The target was the protein component of ribonuclease P from Pseudomonadota.

Target sequence: MKVSSLKGNAKFDSIFISNDYQIQAGPFKILLKKNRTNDLSLGLIIPKKKIALASNRNFVKRRVREIIRNEKFLGHDIIFLVKQKIKDFDKTKVKNHINNLKRKLESISNATQSNQ

Starting nanobody (both chains numbered sequentially): EVQLVESGGGLVQAGGSLRLSCVASGIDVDDSYLAWYRQPPGNERDWVATISEDGIDYADSVKGRFTVSRDNAKNTLYLQMNSLEPEDTATYYCWDAIEEIWGQGTLVTVSS

In silico complex, binder last:
Amino acid sequence: MKVSSLKGNAKFDSIFISNDYQIQAGPFKILLKKNRTNDLSLGLIIPKKKIALASNRNFVKRRVREIIRNEKFLGHDIIFLVKQKIKDFDKTKVKNHINNLKRKLESISNATQSNQ
Amino acid sequence: EVQLVESGGGLVQAGGSLRLSCVASGIDVDDSYLAWYRQPPGNERDWVATISEDGIDYADSVKGRFTVSRDNAKNTLYLQMNSLEPEDTATYYCWDAIEEIWGQGTLVTVSS
């Protein structure tokens, strides 16, 4: 299953202004908006001042891509962003936060799928 | 606490230029997702331009006339507006997507 990269600030702005769902876990936030296609796209906003090391930013990117690679999310544009600074990057705590996002996403997806 | 303060608005004749400023505190303009919006009198808020890690994008109506830039030392975002038209009359707002914060706005009036 292909996850496209969300490209262009106009597409990001559209989701920021008019999203269907917002979920949060620890320092992380996901915005989710239905699109008019059967595509799944992901935009990532991971400021360097919130997660300083490139390896830590890449760790987060990989985990987020793993949780959203799911047929249940087809037809959605998704933004993941880091809202709070992480001073002491702890991979276990970060994984737990991302797993909490996954659970919340699956709950939304199940409700959305049943309406179709 | 995050704050965005716009300034530089005023009255200008068509064809003229203005530079708007958005002074930020509590965030860094070089590590943020920031946008300019405008609200014409009696209308909805319209997107003007966005600056992010992915670069700068402009609404079609302002391309080639407006330029976004930033000064990291002053923690300030700029909107340079050239070749102004009466249709550019609006209150201009700075917005930070991550913190979900708007400035108070600065009024630009373009007379014919």
């Amino acid at each position: 299953m292909k996850v496209s990269s969300l490209k262009g600030n106009a597409k990001f702005d559209s989701i920021f202004i008019s999203n269907d769902y917002q979920i949060q876990a620890g320092p992380f936030k996901i915005l989710l908006k239905k699109n008019r296609t059967n595509d799944l796209s992901l935009g990532l906003i991971i400021p360097k001042k919130k997660i300083a090391l490139a390896s830590n930013r890449n760790f987060v990117k990989r985990r987020v891509r793993e949780i959203i690679r799911n047929e249940k999310f087809l037809g959605h544009d998704i933004i993941f962003l880091v809202k709070q600074k992480i001073k002491d990057f702890d991979k276990t705590k970060v994984k737990n936060h991302i797993n909490n996002l996954k659970r919340k996403l699956e709950s939304i997806s199940n409700a959305t799928q049943s309406n179709q | 606490e995050v704050q965005l303060v716009e300034s530089g608005g005023g009255l200008v004749q068509a064809g003229g230029s203005l530079r708007l400023s958005c002074v930020a505190s509590g965030i860094d303009v070089d590590d943020s997702y920031l946008a300019w919006y405008r609200q014409p009198p009696g209308n909805e808020r319209d997107w003007v331009a966005t600056i992010s890690e992915d670069g700068i994008d402009y609404a079609d109506s302002v391309k080639g006339r407006f330029t976004v830039s930033r000064d990291n030392a002053k923690n300030t975002l700029y909107l340079q507006m050239n070749s102004l038209e009466p249709e550019d009359t609006a209150t201009y707002y700075c917005w930070d997507a991550i913190e979900e914060i708007w400035g108070q706005g600065t009024l630009v009036t373009v007379s014919s």

Every structure and effect reported here came from a prediction model, not from measurement.

## Round 1: E99Q

Bearing E99Q in CDR3, the binder was predicted to bind much more strongly than the starting design. E99 had formed a salt bridge with target K50. The neutral Q99 instead lay against target K83 and hydrogen-bonded to its backbone. Binder I98 also reached K83, while CDR1 residues D30 and D31 gained salt bridges to target K49 and K50. This redistribution probably outweighed the lost ion pair. The variant became the running best.

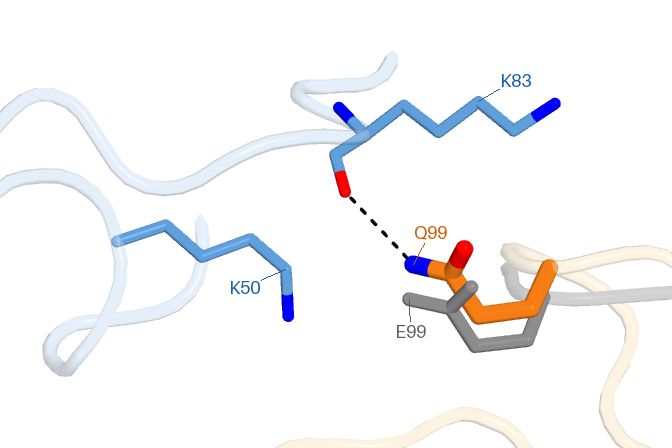
E99Q beside target K50 and K83, with the old side chain gray, the new one orange and target residues blue. Dashes in these pictures mark polar contacts in a single prediction; a bond that most other predictions lack is treated as absent in the text.

## Round 2: D31A, Y33R, T50V

The sequence containing D31A and Y33R in CDR1 and T50V in CDR2 was predicted to bind far more loosely than the running best. D31 had gripped the target's K48–K50 loop, while Y33 and T50 had hydrogen-bonded to D13 on a target helix. Both polar attachments were altered at once, but no reliable pose emerged to show which mattered.

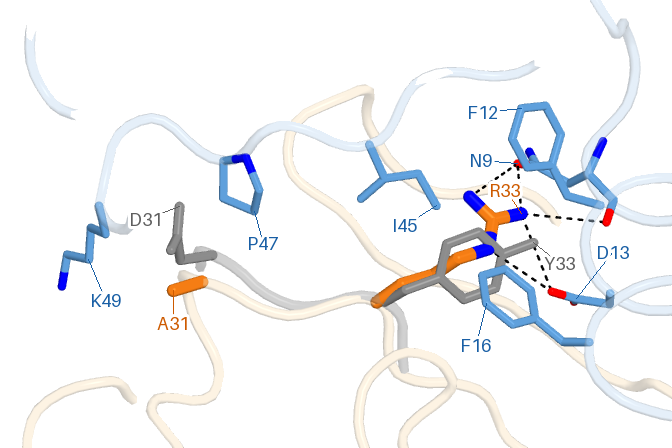
Y33R and D31A with target N9, F12, D13, F16, P47 and K49.

## Round 3: Y33R, L34M, T50V

All told, the Y33R, L34M and T50V variant bound much more strongly in the prediction. Y33 had hydrogen-bonded to target D13. R33 formed a salt bridge with it, hydrogen-bonded to N9 and rested against F12 and I45, a setting suited to arginine's long stem and charged tip. V50 gave up threonine's hydrogen bond to D13 but stayed against N9, and framework W47 gained contact with target N9, A10 and D13. Position 34 made no lasting contact before or after. No single mutation could be credited, and all three were carried forward.

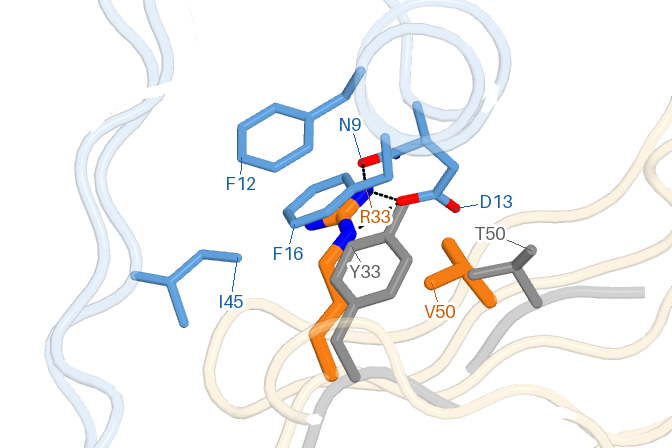
Y33R and T50V with target N9, F12, D13, F16 and I45.

## Round 4: R33K, E53M, I98Y

For the R33K, E53M and I98Y variant, expected binding was far weaker than the running best's. Lysine kept the charge of R33 but offered fewer hydrogen-bond donors for target N9 and D13. Methionine removed the CDR2 carboxylate beside the target's K48 backbone, and tyrosine added bulk where I98 had fitted against target I45 and K83. With the pose uncertain, any of these could have been responsible.

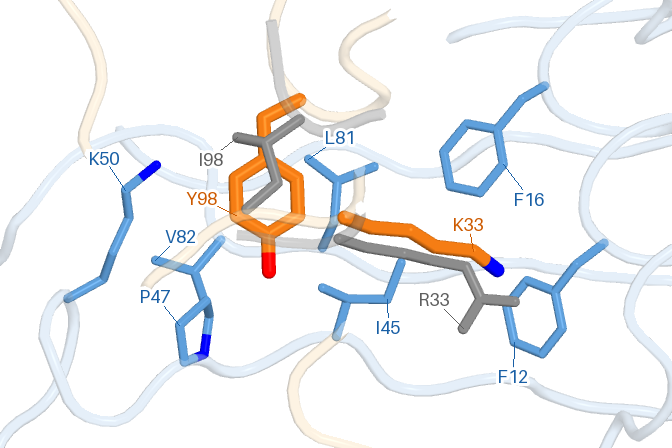
I98Y and R33K with target F12, F16, I45, P47 and L81.

## Round 5: D31A

In the presence of D31A alone, predicted binding was greatly diminished. D31 had made a salt bridge with target K50 and hydrogen bonds involving the backbone at K49 and K50. A31 kept only a packing contact with K49, and binder E53 no longer lay against target K48. In this background, the acid apparently helped secure the lysine-rich loop, so it was retained.

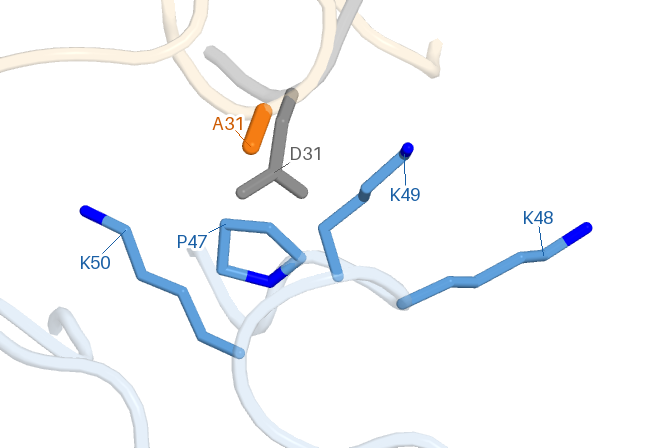
D31A with target P47, K48, K49 and K50.

## Round 6: D30T, A35G, E53P

When edited by D30T, A35G and E53P, the binder was predicted to bind much less strongly. D30 had paired with target K49, E53 had hydrogen-bonded to the K48 backbone, and A35 had only grazed target D13. The variant could not be placed reliably. Removing two acids facing a basic loop was a plausible cause, although glycine and proline may also have disturbed the binder's backbone.

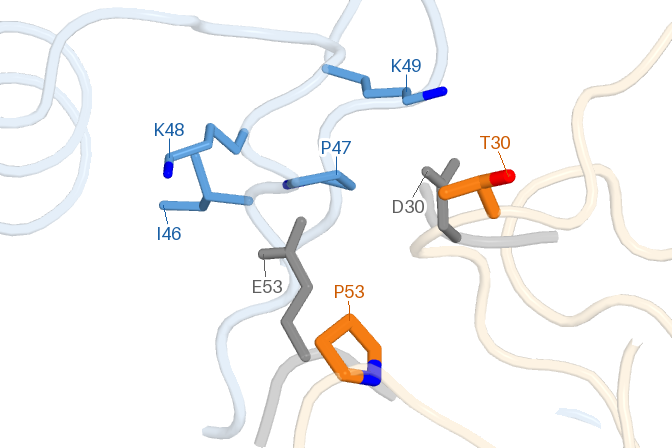
E53P and D30T with target I46, P47, K48 and K49.

## Round 7: D28Y, D30S, E100R

Bearing D28Y, D30S and E100R, the binder showed far weaker predicted binding. D28 and D30 in CDR1 had both formed salt bridges with target K49. E100 in CDR3 had paired with target K29 and lain against F16. The mutations removed all three acids and put a positive charge where K29 would be expected to repel it. No dependable pose was available to test that explanation.

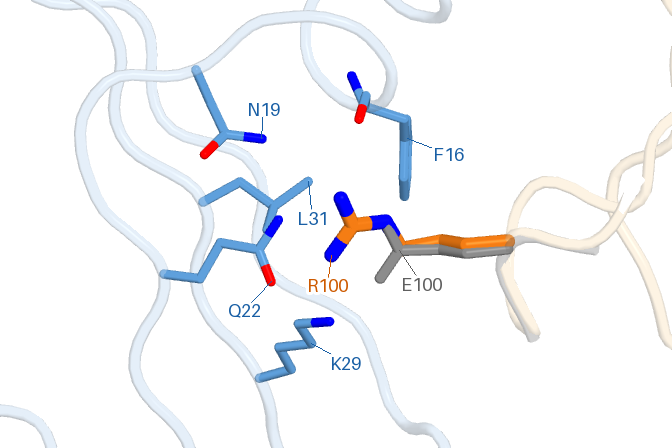
E100R laid onto the earlier design's pose, with target F16, Q22 and K29.

## Round 8: D31S, E53T, D57F

The sequence containing D31S, E53T and D57F was modelled as binding much more loosely. D31 and E53 had held the target's K48–K50 loop, and D57 in CDR2 had hydrogen-bonded to target N9. Short hydroxyl side chains could not supply the lost charges, and a phenyl ring could not replace the hydrogen bond. These explanations remained tentative because the binder's position was unresolved.

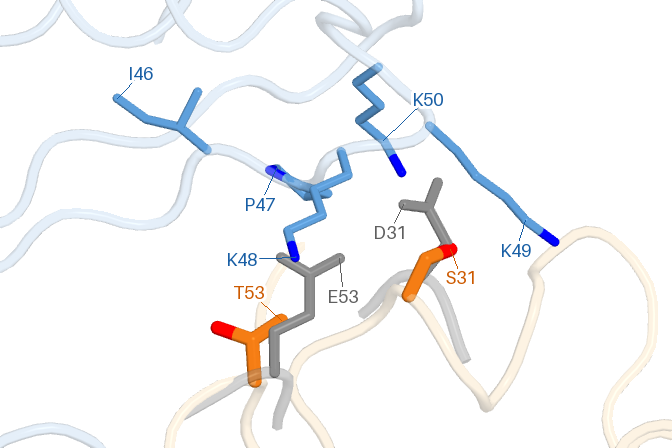
D31S and E53T laid onto the earlier design's pose, with target P47, K48, K49 and K50.

## Round 9: D31A, S52D, E53D

Overall, the D31A, S52D and E53D variant was predicted to bind more strongly. A31 again lost the polar links to the target's lysine loop and merely touched K49. The shorter D53 kept its hydrogen bond to the K48 backbone but left P47, and position 52 had no stable contact as either residue. Binder D30 gained packing against target K49, and E100 gained a hydrogen bond to target Q22.

Since D31A alone had been unfavorable, the CDR2 pair evidently compensated. D52 may have helped by restoring the net negative charge, but the contacts did not establish this. The triple variant became the running best.

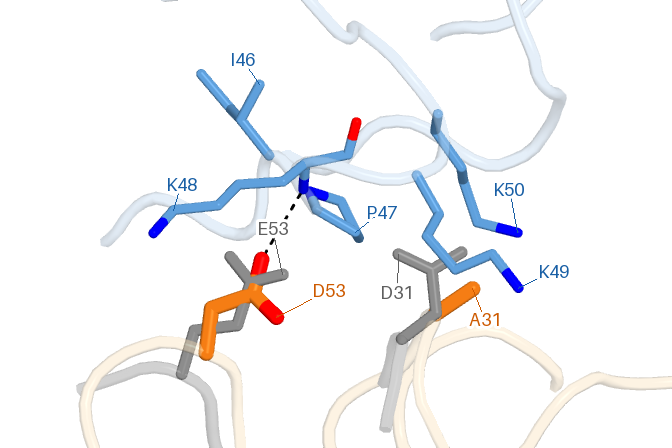
D31A and E53D with target P47, K48, K49 and K50.

## Round 10: R33Y, I56T, E100D

With R33Y, I56T and E100D, binding was expected to be much weaker than for the new running best. Restoring tyrosine removed the charge that had paired with target D13. Aspartate shortened the side chain that had reached target F16, Q22 and K29, while I56 in CDR2 had made no regular contact. No trustworthy pose was obtained, and the effects could not be separated.

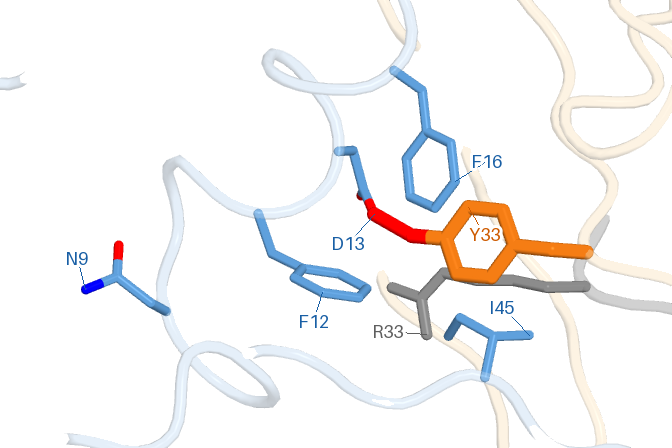
R33Y with target N9, F12, D13, F16 and I45.

## Round 11: D30E, S32V, A97F

With D30E, S32V and A97F present, predicted binding fell sharply. All three enlarged a side chain at or near the interface. D30 had paired with target K49, S32 in CDR1 had just brushed target P47, and A97 in CDR3 had sat against target F16. Crowding was possible, particularly from the new ring, but the modelled arrangement was too uncertain to confirm it.

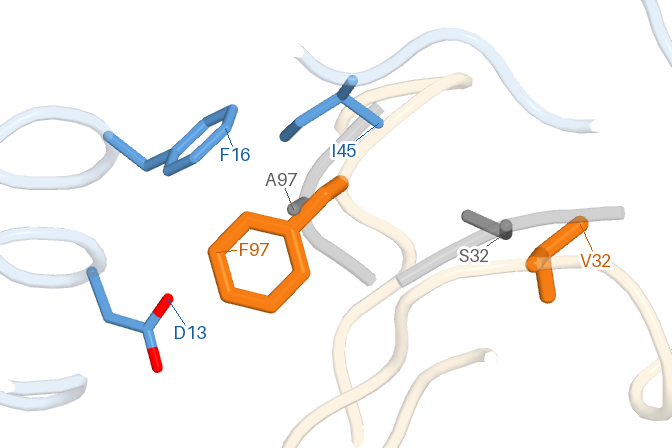
A97F and S32V with target D13, F16 and I45.

## Round 12: D28G, W95M, I98L

Once edited by D28G, W95M and I98L, the binder was expected to bind far less strongly. Position 28 had no persistent contact before or after. In CDR3, W95 had covered target D13 and F16, whereas M95 held neither. L98 kept target I45 and exchanged K83 for P47 and L81. Binder E100 lost target F16 and Q22, although R33 gained F16 and framework Y37 reached D13. Losing the broad indole surface was a likely contributor, but it was not tested alone.

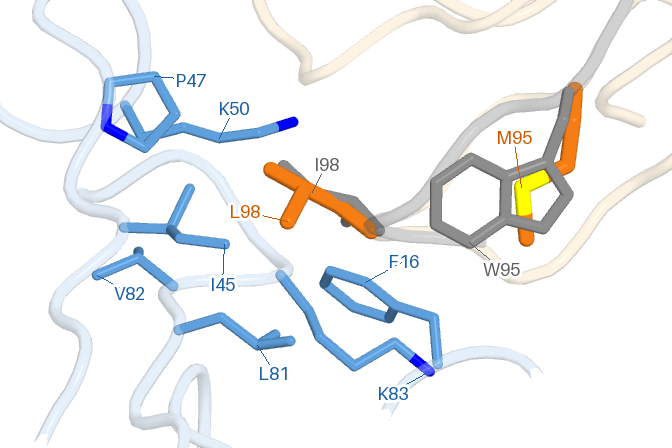
I98L and W95M with target F16, I45, P47, L81 and K83.

## Round 13: E100D

Bearing only E100D, the binder was predicted to bind much less strongly. E100 had lain against target F16, hydrogen-bonded to Q22 and formed a salt bridge with K29. D100 sustained none of these, and binder W47 also lost its hold on target D13. Because the charge was unchanged, the result pointed to reach: one methylene fewer apparently left the carboxylate short of its partners on the target's strands.

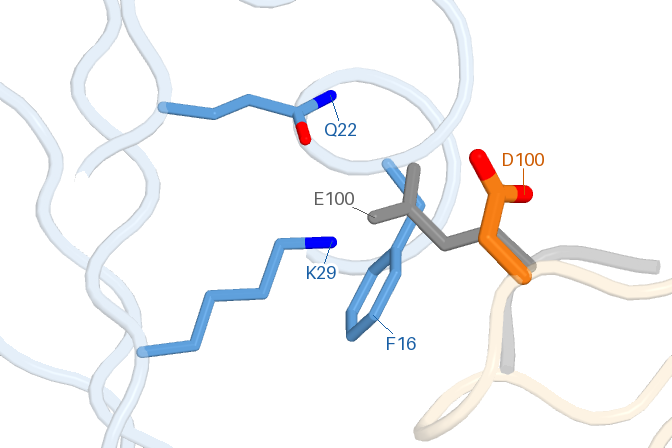
E100D with target F16, Q22 and K29.

## Round 14: D30N

The sequence containing D30N bound far more loosely in the prediction. N30 still lay against target K49 but could not form the salt bridge that D30 had made. Binder D28 took up a salt bridge with K49, evidently without compensating, and D53 lost packing against target K48. As the two side chains are similar in size, the charge at position 30 seemed to be what mattered.

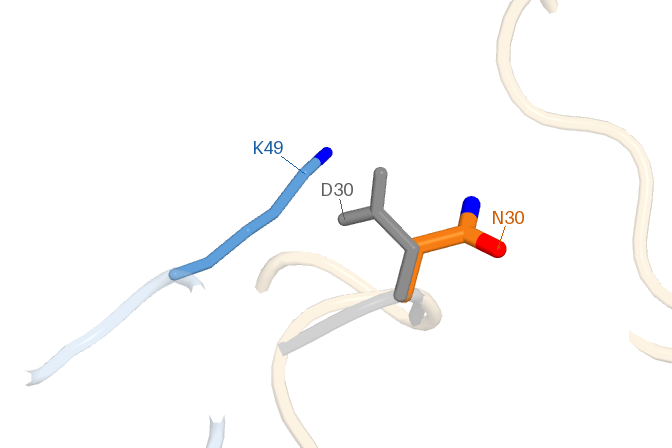
D30N with target K49.

## Round 15: V50F

All told, the V50F variant had much weaker predicted binding. V50 had rested against target N9, whereas F50 met G8 instead. Binder R33 lost its hydrogen bond to N9, and W47 lost its packing there. The larger ring probably displaced the surrounding side chains from this end of the target helix.

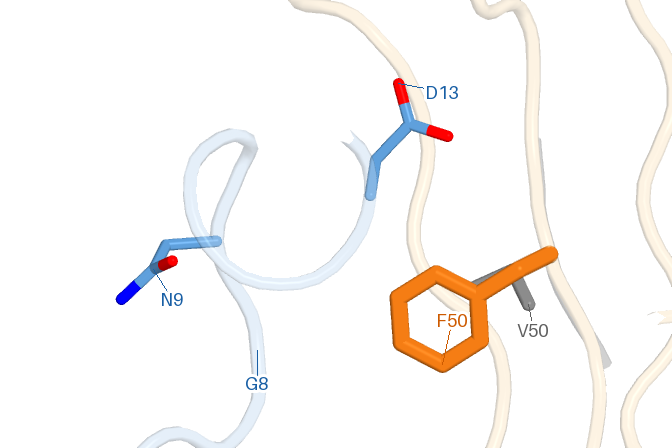
V50F with target G8, N9 and D13.

## Round 16: V50I, D53G, D57P

For the V50I, D53G and D57P variant, expected binding was far below the running best's. Isoleucine added bulk beside target N9, proline removed the carboxylate that had hydrogen-bonded to N9, and glycine removed the side chain at target K48. The prediction did not settle on a pose, so no one of these CDR2 changes could be blamed.

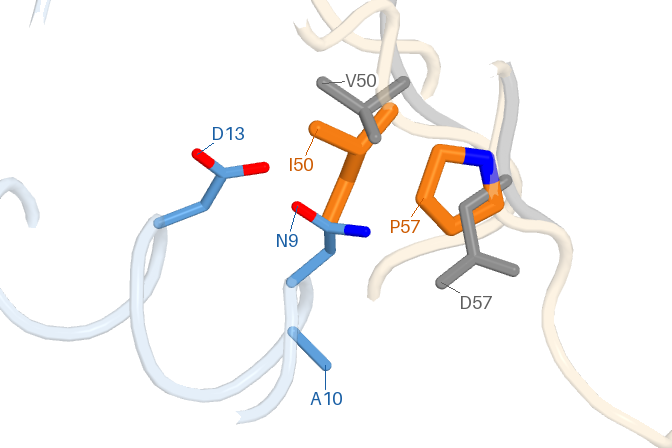
V50I and D57P laid onto the earlier design's pose, with target N9, A10 and D13.

## Final design and target preferences

The best design overall came from round 9 and carried D31A, Y33R, L34M, T50V, S52D, E53D and E99Q. Its interface was modelled with confidence, and its predicted binding was much stronger than the starting design's.

Final sequence: EVQLVESGGGLVQAGGSLRLSCVASGIDVDASRMAWYRQPPGNERDWVAVIDDDGIDYADSVKGRFTVSRDNAKNTLYLQMNSLEPEDTATYYCWDAIQEIWGQGTLVTVSS

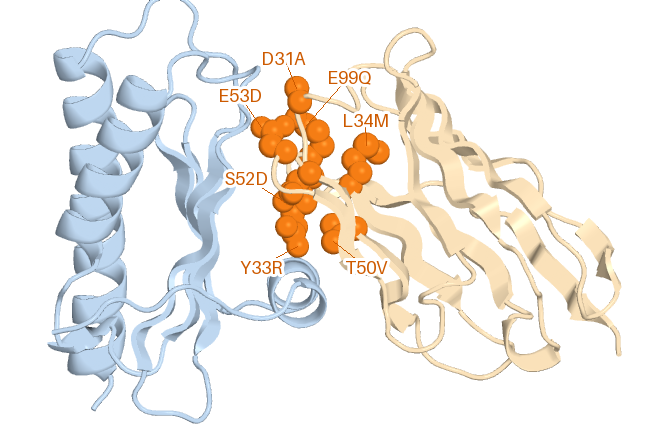
The final complex, with the target pale blue, the binder pale orange and side chains that differ from the start as orange spheres.

Along the target helix, the predictions favored binder R33 paired with D13, a compact V50 and a hydrogen-bonding D57 at N9, and W47 across N9, A10 and D13. Target F16 was covered by the large W95 and small A97, while the aliphatic I98 met target I45 and K83. Most of these preferences rested on combined mutations.

Around the target's lysines, the predictions favored well-placed acids: aspartate at binder position 30 for K49, an acid at 53 beside K48, and glutamate at 100, long enough to reach K29 and Q22. Position 99 was an exception, faring better as glutamine. The changes most clearly disfavored were neutralizing D30, shortening E100, placing phenylalanine at position 50, and replacing D31 with alanine without the accompanying CDR2 mutations.